The target is a transketolase C-terminal domain-containing protein from a marine sediment metagenome.

Target sequence: MRNLYNFSIIIPADPNQTDRVIRYISKTPGNFLVAMGRSKVPIILKDDESPFFANYYRFEYGKADLIKGGDRATIISMGFMLHRAMRAWEILKNKGYLVRVLNVSCPTNIDEKIIDECINMGPIVTYEDHNIQTGLGSIVADYIACSGKRVRFKKMGISSYGLSGDPEDLFEIQGLSIENLVNSLIHEIERKD

Starting minibinder sequence: VRIVAEDGILMINKDEDDDDLEDDDDLEDDENTVYTEEELEAMGVEGAARLAKRMLRKARRAQ

Nothing here was measured in the lab: all structures and effects on binding are computed predictions.

## Candidate 1: G8Y

The starting design is the first reference for comparison. Its loop residue G8 forms backbone hydrogen bonds with target M36 and G37. With G8Y, the design ranks far lower and cannot be placed on the target with confidence. Glycine has no side chain and allows unusual backbone angles, so tyrosine probably either crowds this close approach or distorts the loop.

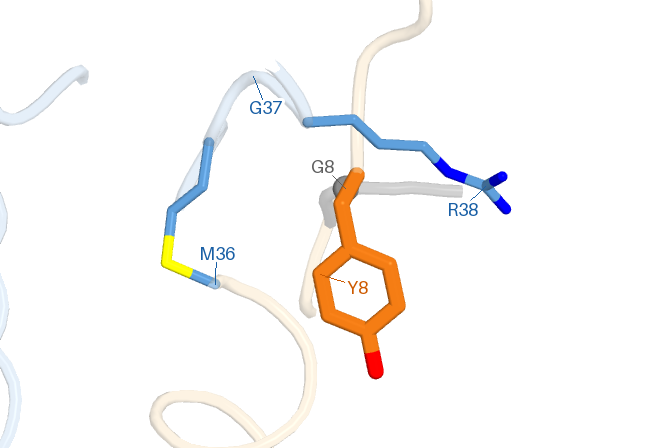
G8Y beside target M36, G37 and R38, with the old residue in gray, the new side chain in orange and target residues in blue. The close-ups each come from a single predicted structure, whose polar contacts are dashed; some don't hold up in repeat predictions, and the text doesn't count them.

## Candidate 2: D15Y/E31Q

Both mutations fall in binder loops, where D15 hydrogen-bonds to target N31 and E31 forms salt bridges with target K27 and R58. The pair ranks lower than the reference. Y15 rests against target G30 and N31 without the hydrogen bonds, while Q31 trades the salt bridges for a backbone hydrogen bond to target R23. Binder N13 and N32 gain contacts, but apparently too little to compensate. Either mutation could be responsible.

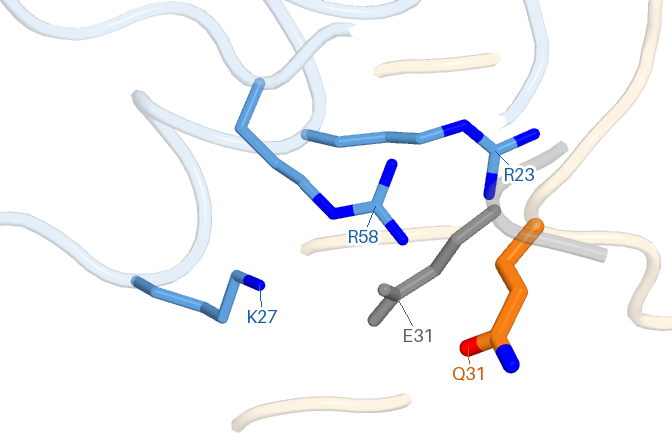
E31Q with target R23, K27 and R58.

## Candidate 3: A42K

A42, in the binder's first helix, has no lasting contact with the target. A42K ranks higher and becomes the reference.

The lysine makes no steady contact either. Elsewhere, binder E31 settles against target R23, binder Y35 meets target P15, and binder E37 hydrogen-bonds to the backbone of target I43. Binder L10 loses target I22, and E31 loses its salt bridge to target K27. An indirect effect is plausible, but the contacts do not clearly explain the gain.

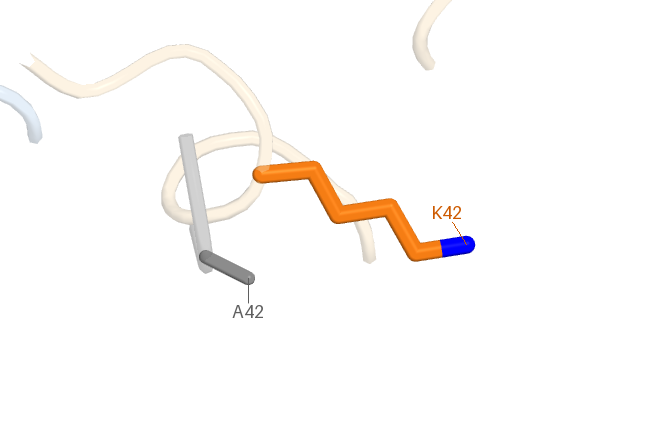
A42K, with no target residue near enough to draw.

## Candidate 4: L40S/M55Q

L40 in the binder's first helix lies against target P15 and I43, and M55 in the second helix lies against target R23. Making both polar gives a candidate that ranks higher, so L40S/M55Q joins A42K in the reference.

The small S40 only grazes target P15 and K40, while Q55 keeps the contact with R23. Binder N13 gains a hydrogen bond to target N31 and binder M43 reaches target D19, although binder E37 loses its bond to target I43. Serine may let the helix settle differently, and glutamine may suit a charged neighbor, but their contributions cannot be separated.

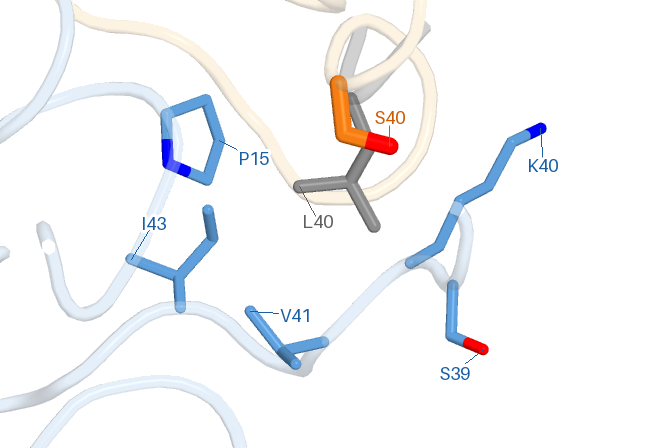
L40S with target P15, S39, K40, V41 and I43.

## Candidate 5: D7I/E31W

In the current reference, binder D7 has no stable target partner, and binder E31 leans on target R23. Replacing both loop acids with hydrophobic residues ranks far lower. No reliable binding arrangement emerges, so there are no new contacts to interpret. Lost negative charge or added bulk at either site could be the cause.

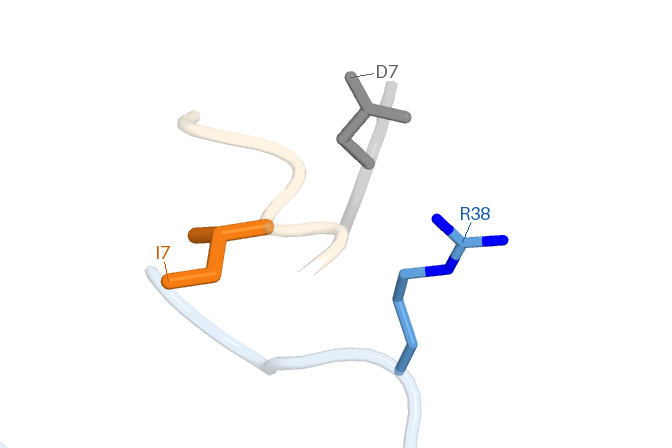
D7I near target R38, with the candidate overlaid on the reference's pose.

## Candidate 6: E31A

This mutation acts on binder E31 alone, trimming the side chain that meets target R23 to a methyl group. The candidate ranks far lower, and its position on the target is uncertain. Excess bulk cannot be the problem here. Glutamate's length and negative charge probably suit this basic patch, which also fits the candidates containing E31Q and E31W.

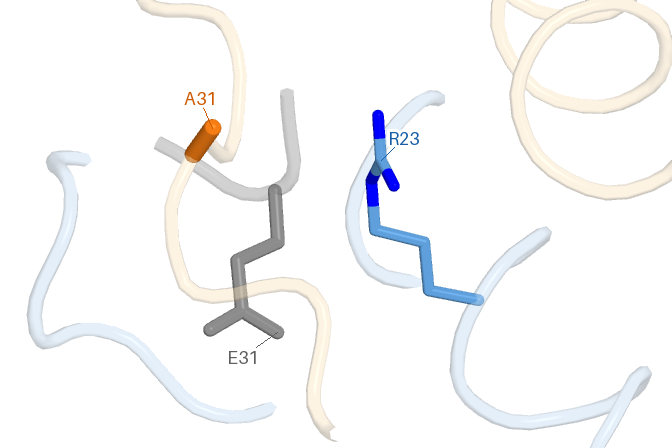
E31A beside target R23.

## Candidate 7: E37I

E37, in the binder's first helix, sits against target P42. Isoleucine here ranks far lower than the reference. I37 only brushes target I43, while binder N32 gains a contact with target N55. A side chain branched near the backbone may lack glutamate's reach and suit the helix less well, although these modest contact changes do not explain so large a drop.

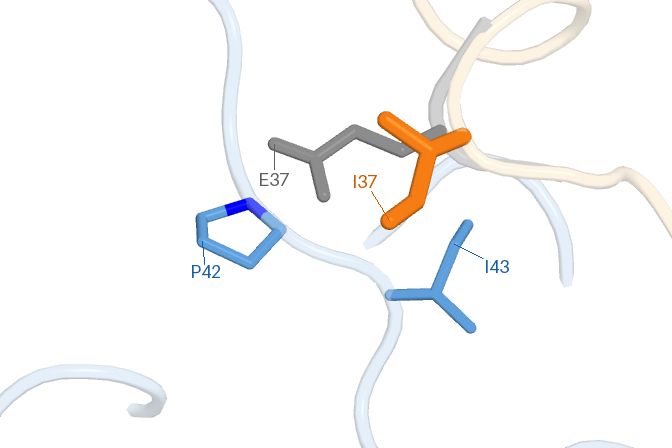
E37I with target P42 and I43.

## Candidate 8: L10E/M43L

L10, on the binder's second strand, pairs through its backbone with target V34. Binder loop residue M43 covers target P15, T18 and D19. Together, the mutations rank far lower.

The binder shifts, leaving E10 in faint contact with target L33 and L43 without a steady partner. Binder N13 loses target F7, and binder K14 loses hydrogen bonds to target T28 and N31, though new contacts form elsewhere. A charge beside the target's nonpolar strand may disrupt the pairing, but losing methionine's reach could matter too.

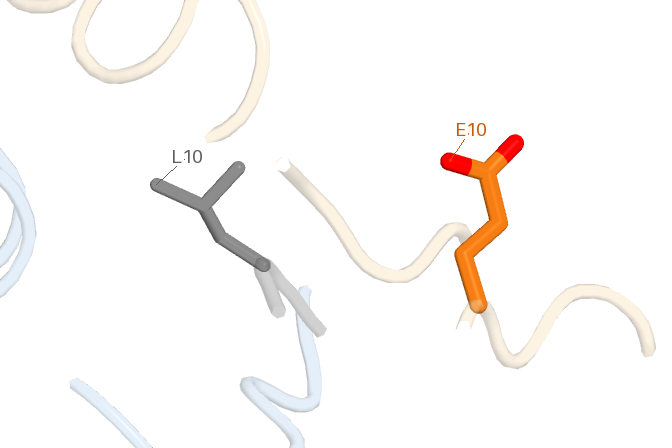
L10E, with the reference binder overlaid on the candidate's pose and no target residue close enough to show.

## Candidate 9: D7E

D7E keeps the charge and adds one methylene to a binder loop residue that has no persistent target contact. It ranks far lower. E7 finds no partner either, yet the binder changes position. The contacts offer no explanation. One possibility is that aspartate helps shape the turn next to binder G8, a role isoleucine would also fill poorly.

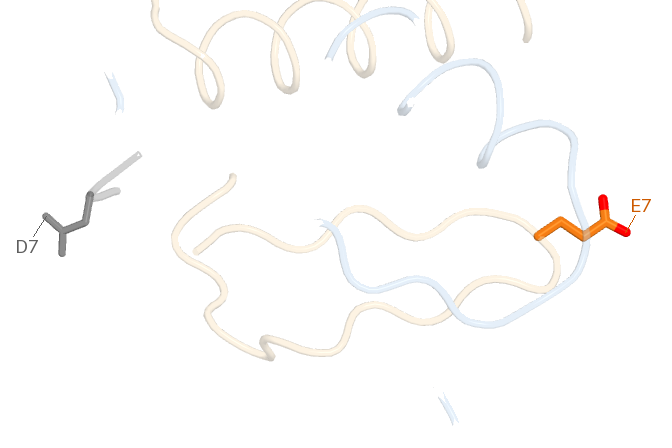
D7E, with the reference binder superposed on the candidate's pose and no target residue within drawing range.

## Candidate 10: L51I

Binder L51, in the second helix, nestles against target D19 and I22. Swapping it for its isomer ranks lower. I51 makes only glancing contact with those residues, and target I22 loses binder A48 while gaining binder L10. Since size and hydrophobicity hardly change, shape is the likely reason: leucine branches farther from the backbone and seems to fit this surface better.

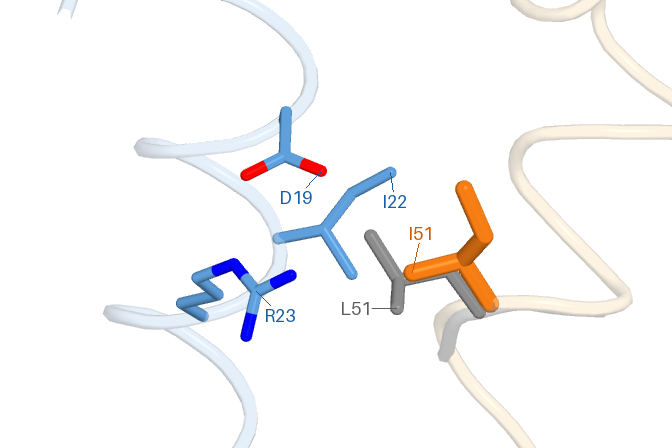
L51I with target D19, I22 and R23.

## Candidate 11: D29H

Binder loop residue D29 forms a salt bridge with target R23. With histidine in its place, the design ranks far lower. H29 holds no steady contact, and the binder moves. Its residues 37, 40 and 45 gain contacts, but its N13 loses target F7, and its K14 and D15 lose hydrogen bonds to target N31. A mostly neutral histidine probably cannot replace a charge pair that helps orient the whole binder.

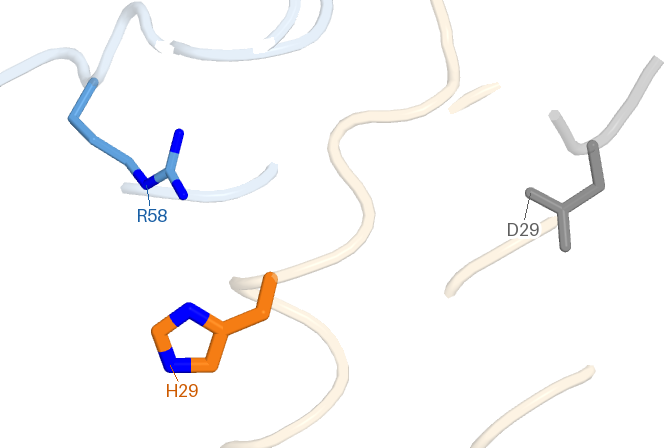
D29H with target R58, the reference binder overlaid on the candidate's pose.

## Candidate 12: L10Q

L10Q puts a neutral, polar side chain on the binder strand where it pairs with target V34. The result ranks far lower than the reference. Q10 keeps the backbone bond and touches target M36, but the binder is displaced. Its N13 loses target F7 and N31, and its K14 loses the bond to target I25. Taken with L10E, this suggests that the position needs a nonpolar side chain, perhaps to support the binder's own fold.

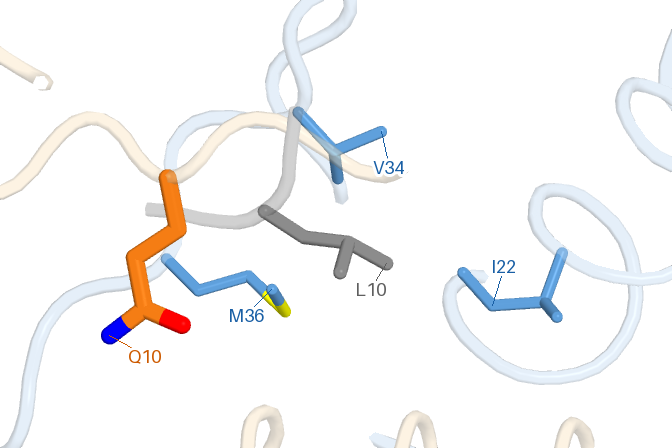
L10Q with target I22, V34 and M36.

## Candidate 13: L51R

Arginine now replaces the binder leucine that contacts target D19 and I22. This candidate ranks far lower. R51 forms no salt bridge with D19, nor any other lasting target contact. The binder repositions, gaining contacts along its first helix while losing some at its N13 and K14. As with L51I, the site appears to favor leucine's shape, and a nearby opposite charge does not guarantee a useful pairing.

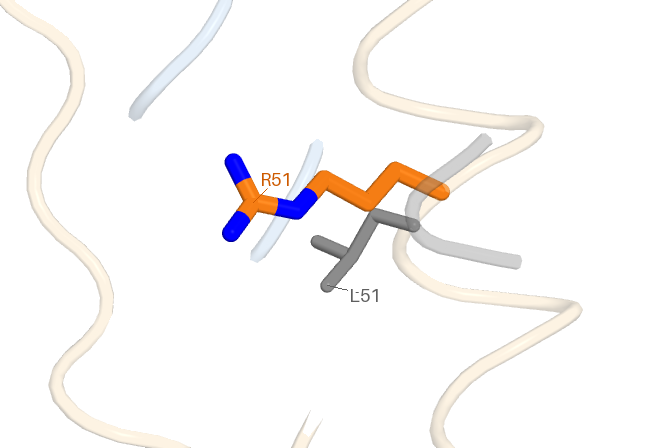
L51R, with the reference binder laid over the candidate's pose and no target residue near enough to include.

## Candidate 14: E28Q

E28Q removes the charge from a binder loop residue with no regular target partner. It ranks about level with the reference and is not kept. Q28 also stays free of steady contact. The contrast with binder D29 and E31 suggests that the placement of an acid in this loop matters more than the total charge.

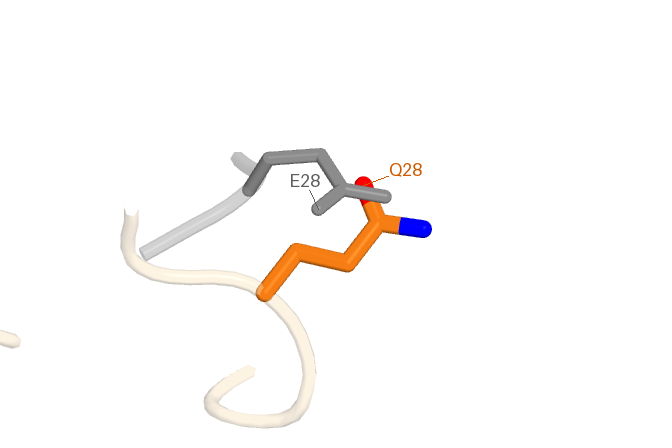
E28Q, with no target residue close enough to appear.

## Candidate 15: V45P/Q55M

In the binder's second helix, V45 touches target M36, and Q55, here returned to methionine, touches target R23. The ranking is essentially unchanged, and the reference stays.

P45 still meets M36, and M55 contacts target S26 as well as R23, while binder N13 loses its hydrogen bond to target N31. Proline is probably tolerated because it sits at the start of the helix. The result also hints that L40S mattered more than M55Q earlier, though the two mutations here could be offsetting each other.

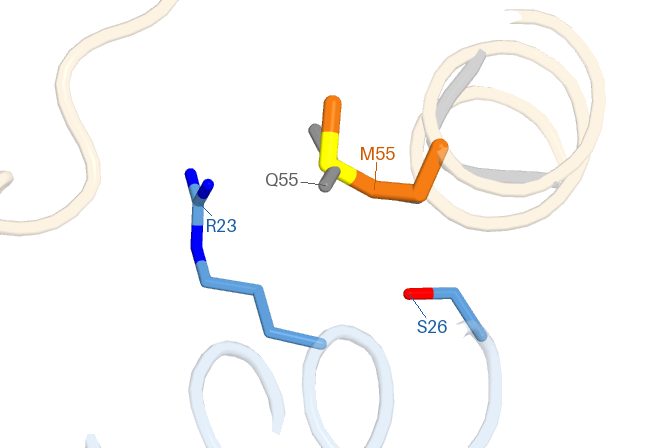
Q55M with target R23 and S26.

## Candidate 16: M11G/T36A

Binder strand residue M11 presses against target F7 and L33, whereas binder loop residue T36 only skims target I43. Shortening both ranks far lower and leaves no dependable placement on the target. M11G is the likelier cause, since it removes a hydrophobic contact and makes a paired strand more flexible, but T36A cannot be ruled out.

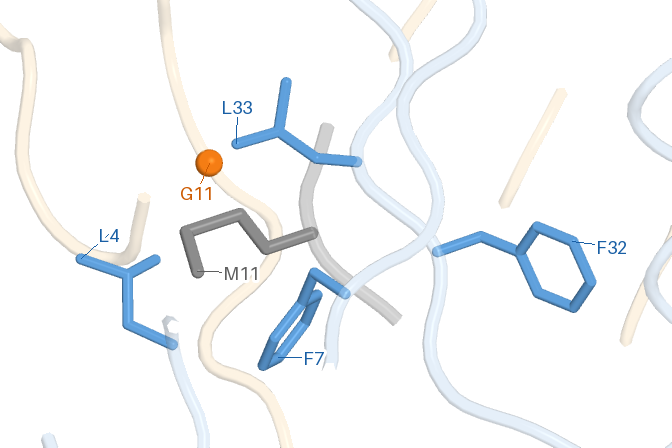
M11G with target L4, F7, F32 and L33, the candidate overlaid on the reference's pose.

## Candidate 17: E16D/A59V

Binder E16 lies in a loop without steady target contact, and A59 in the binder's second helix just reaches target S26. The double mutant ranks about the same as the reference and is not carried forward. D16 remains unengaged, while V59 makes fuller contact with S26. Extra nonpolar contact with a small polar residue seems to add little, unless E16D masks a benefit.

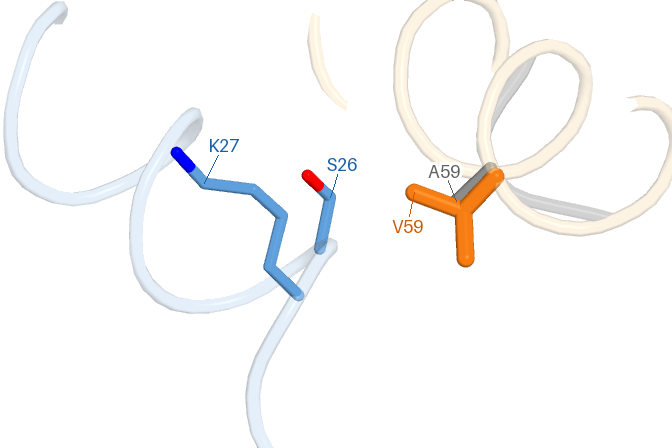
A59V with target S26 and K27.

## The resulting design and its lessons

The best design overall is candidate 4, which carries L40S/A42K/M55Q. It ranks far higher than the starting design, and its interface is predicted with confidence.

Final sequence: VRIVAEDGILMINKDEDDDDLEDDDDLEDDENTVYTEEESEKMGVEGAARLAKRQLRKARRAQ

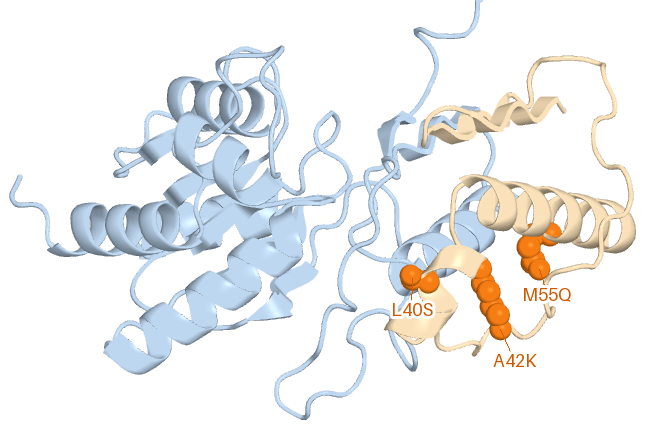
The final complex, with the target in pale blue, the binder in pale orange and the side chains of L40S/A42K/M55Q as orange spheres.

The predictions favor a binder whose residues 8 to 15 run along target residues 31 to 36. Binder G8, L10 and I12 make backbone hydrogen bonds with target M36, V34 and F32, respectively. This stretch appears to need glycine at 8 and nonpolar side chains from 9 to 12, which together meet target F7, I25 and L33. Polar N13, K14 and D15 then tie the binder to target N31.

Along the target helix, the predictions favor acidic binder D29 and E31 beside target R23, and leucine at binder 51 against target D19 and I22. Binder Y35 and M43 cover the area around target P15 and D19, though neither is tested alone. Near target P42, glutamate is preferred to isoleucine at binder 37.

The predicted gains come with polar residues at binder 40, 42 and 55, while positions 16, 28, 45 and 59 appear to tolerate the mutations tried. The changes to avoid are bulk at binder 8, polarity at 10, a different shape or charge at 51, loss of the acids at 29, 31 or 37, and probably removal of the side chain at 11. Binder D7 is also best kept, even though it has no steady contact with the target.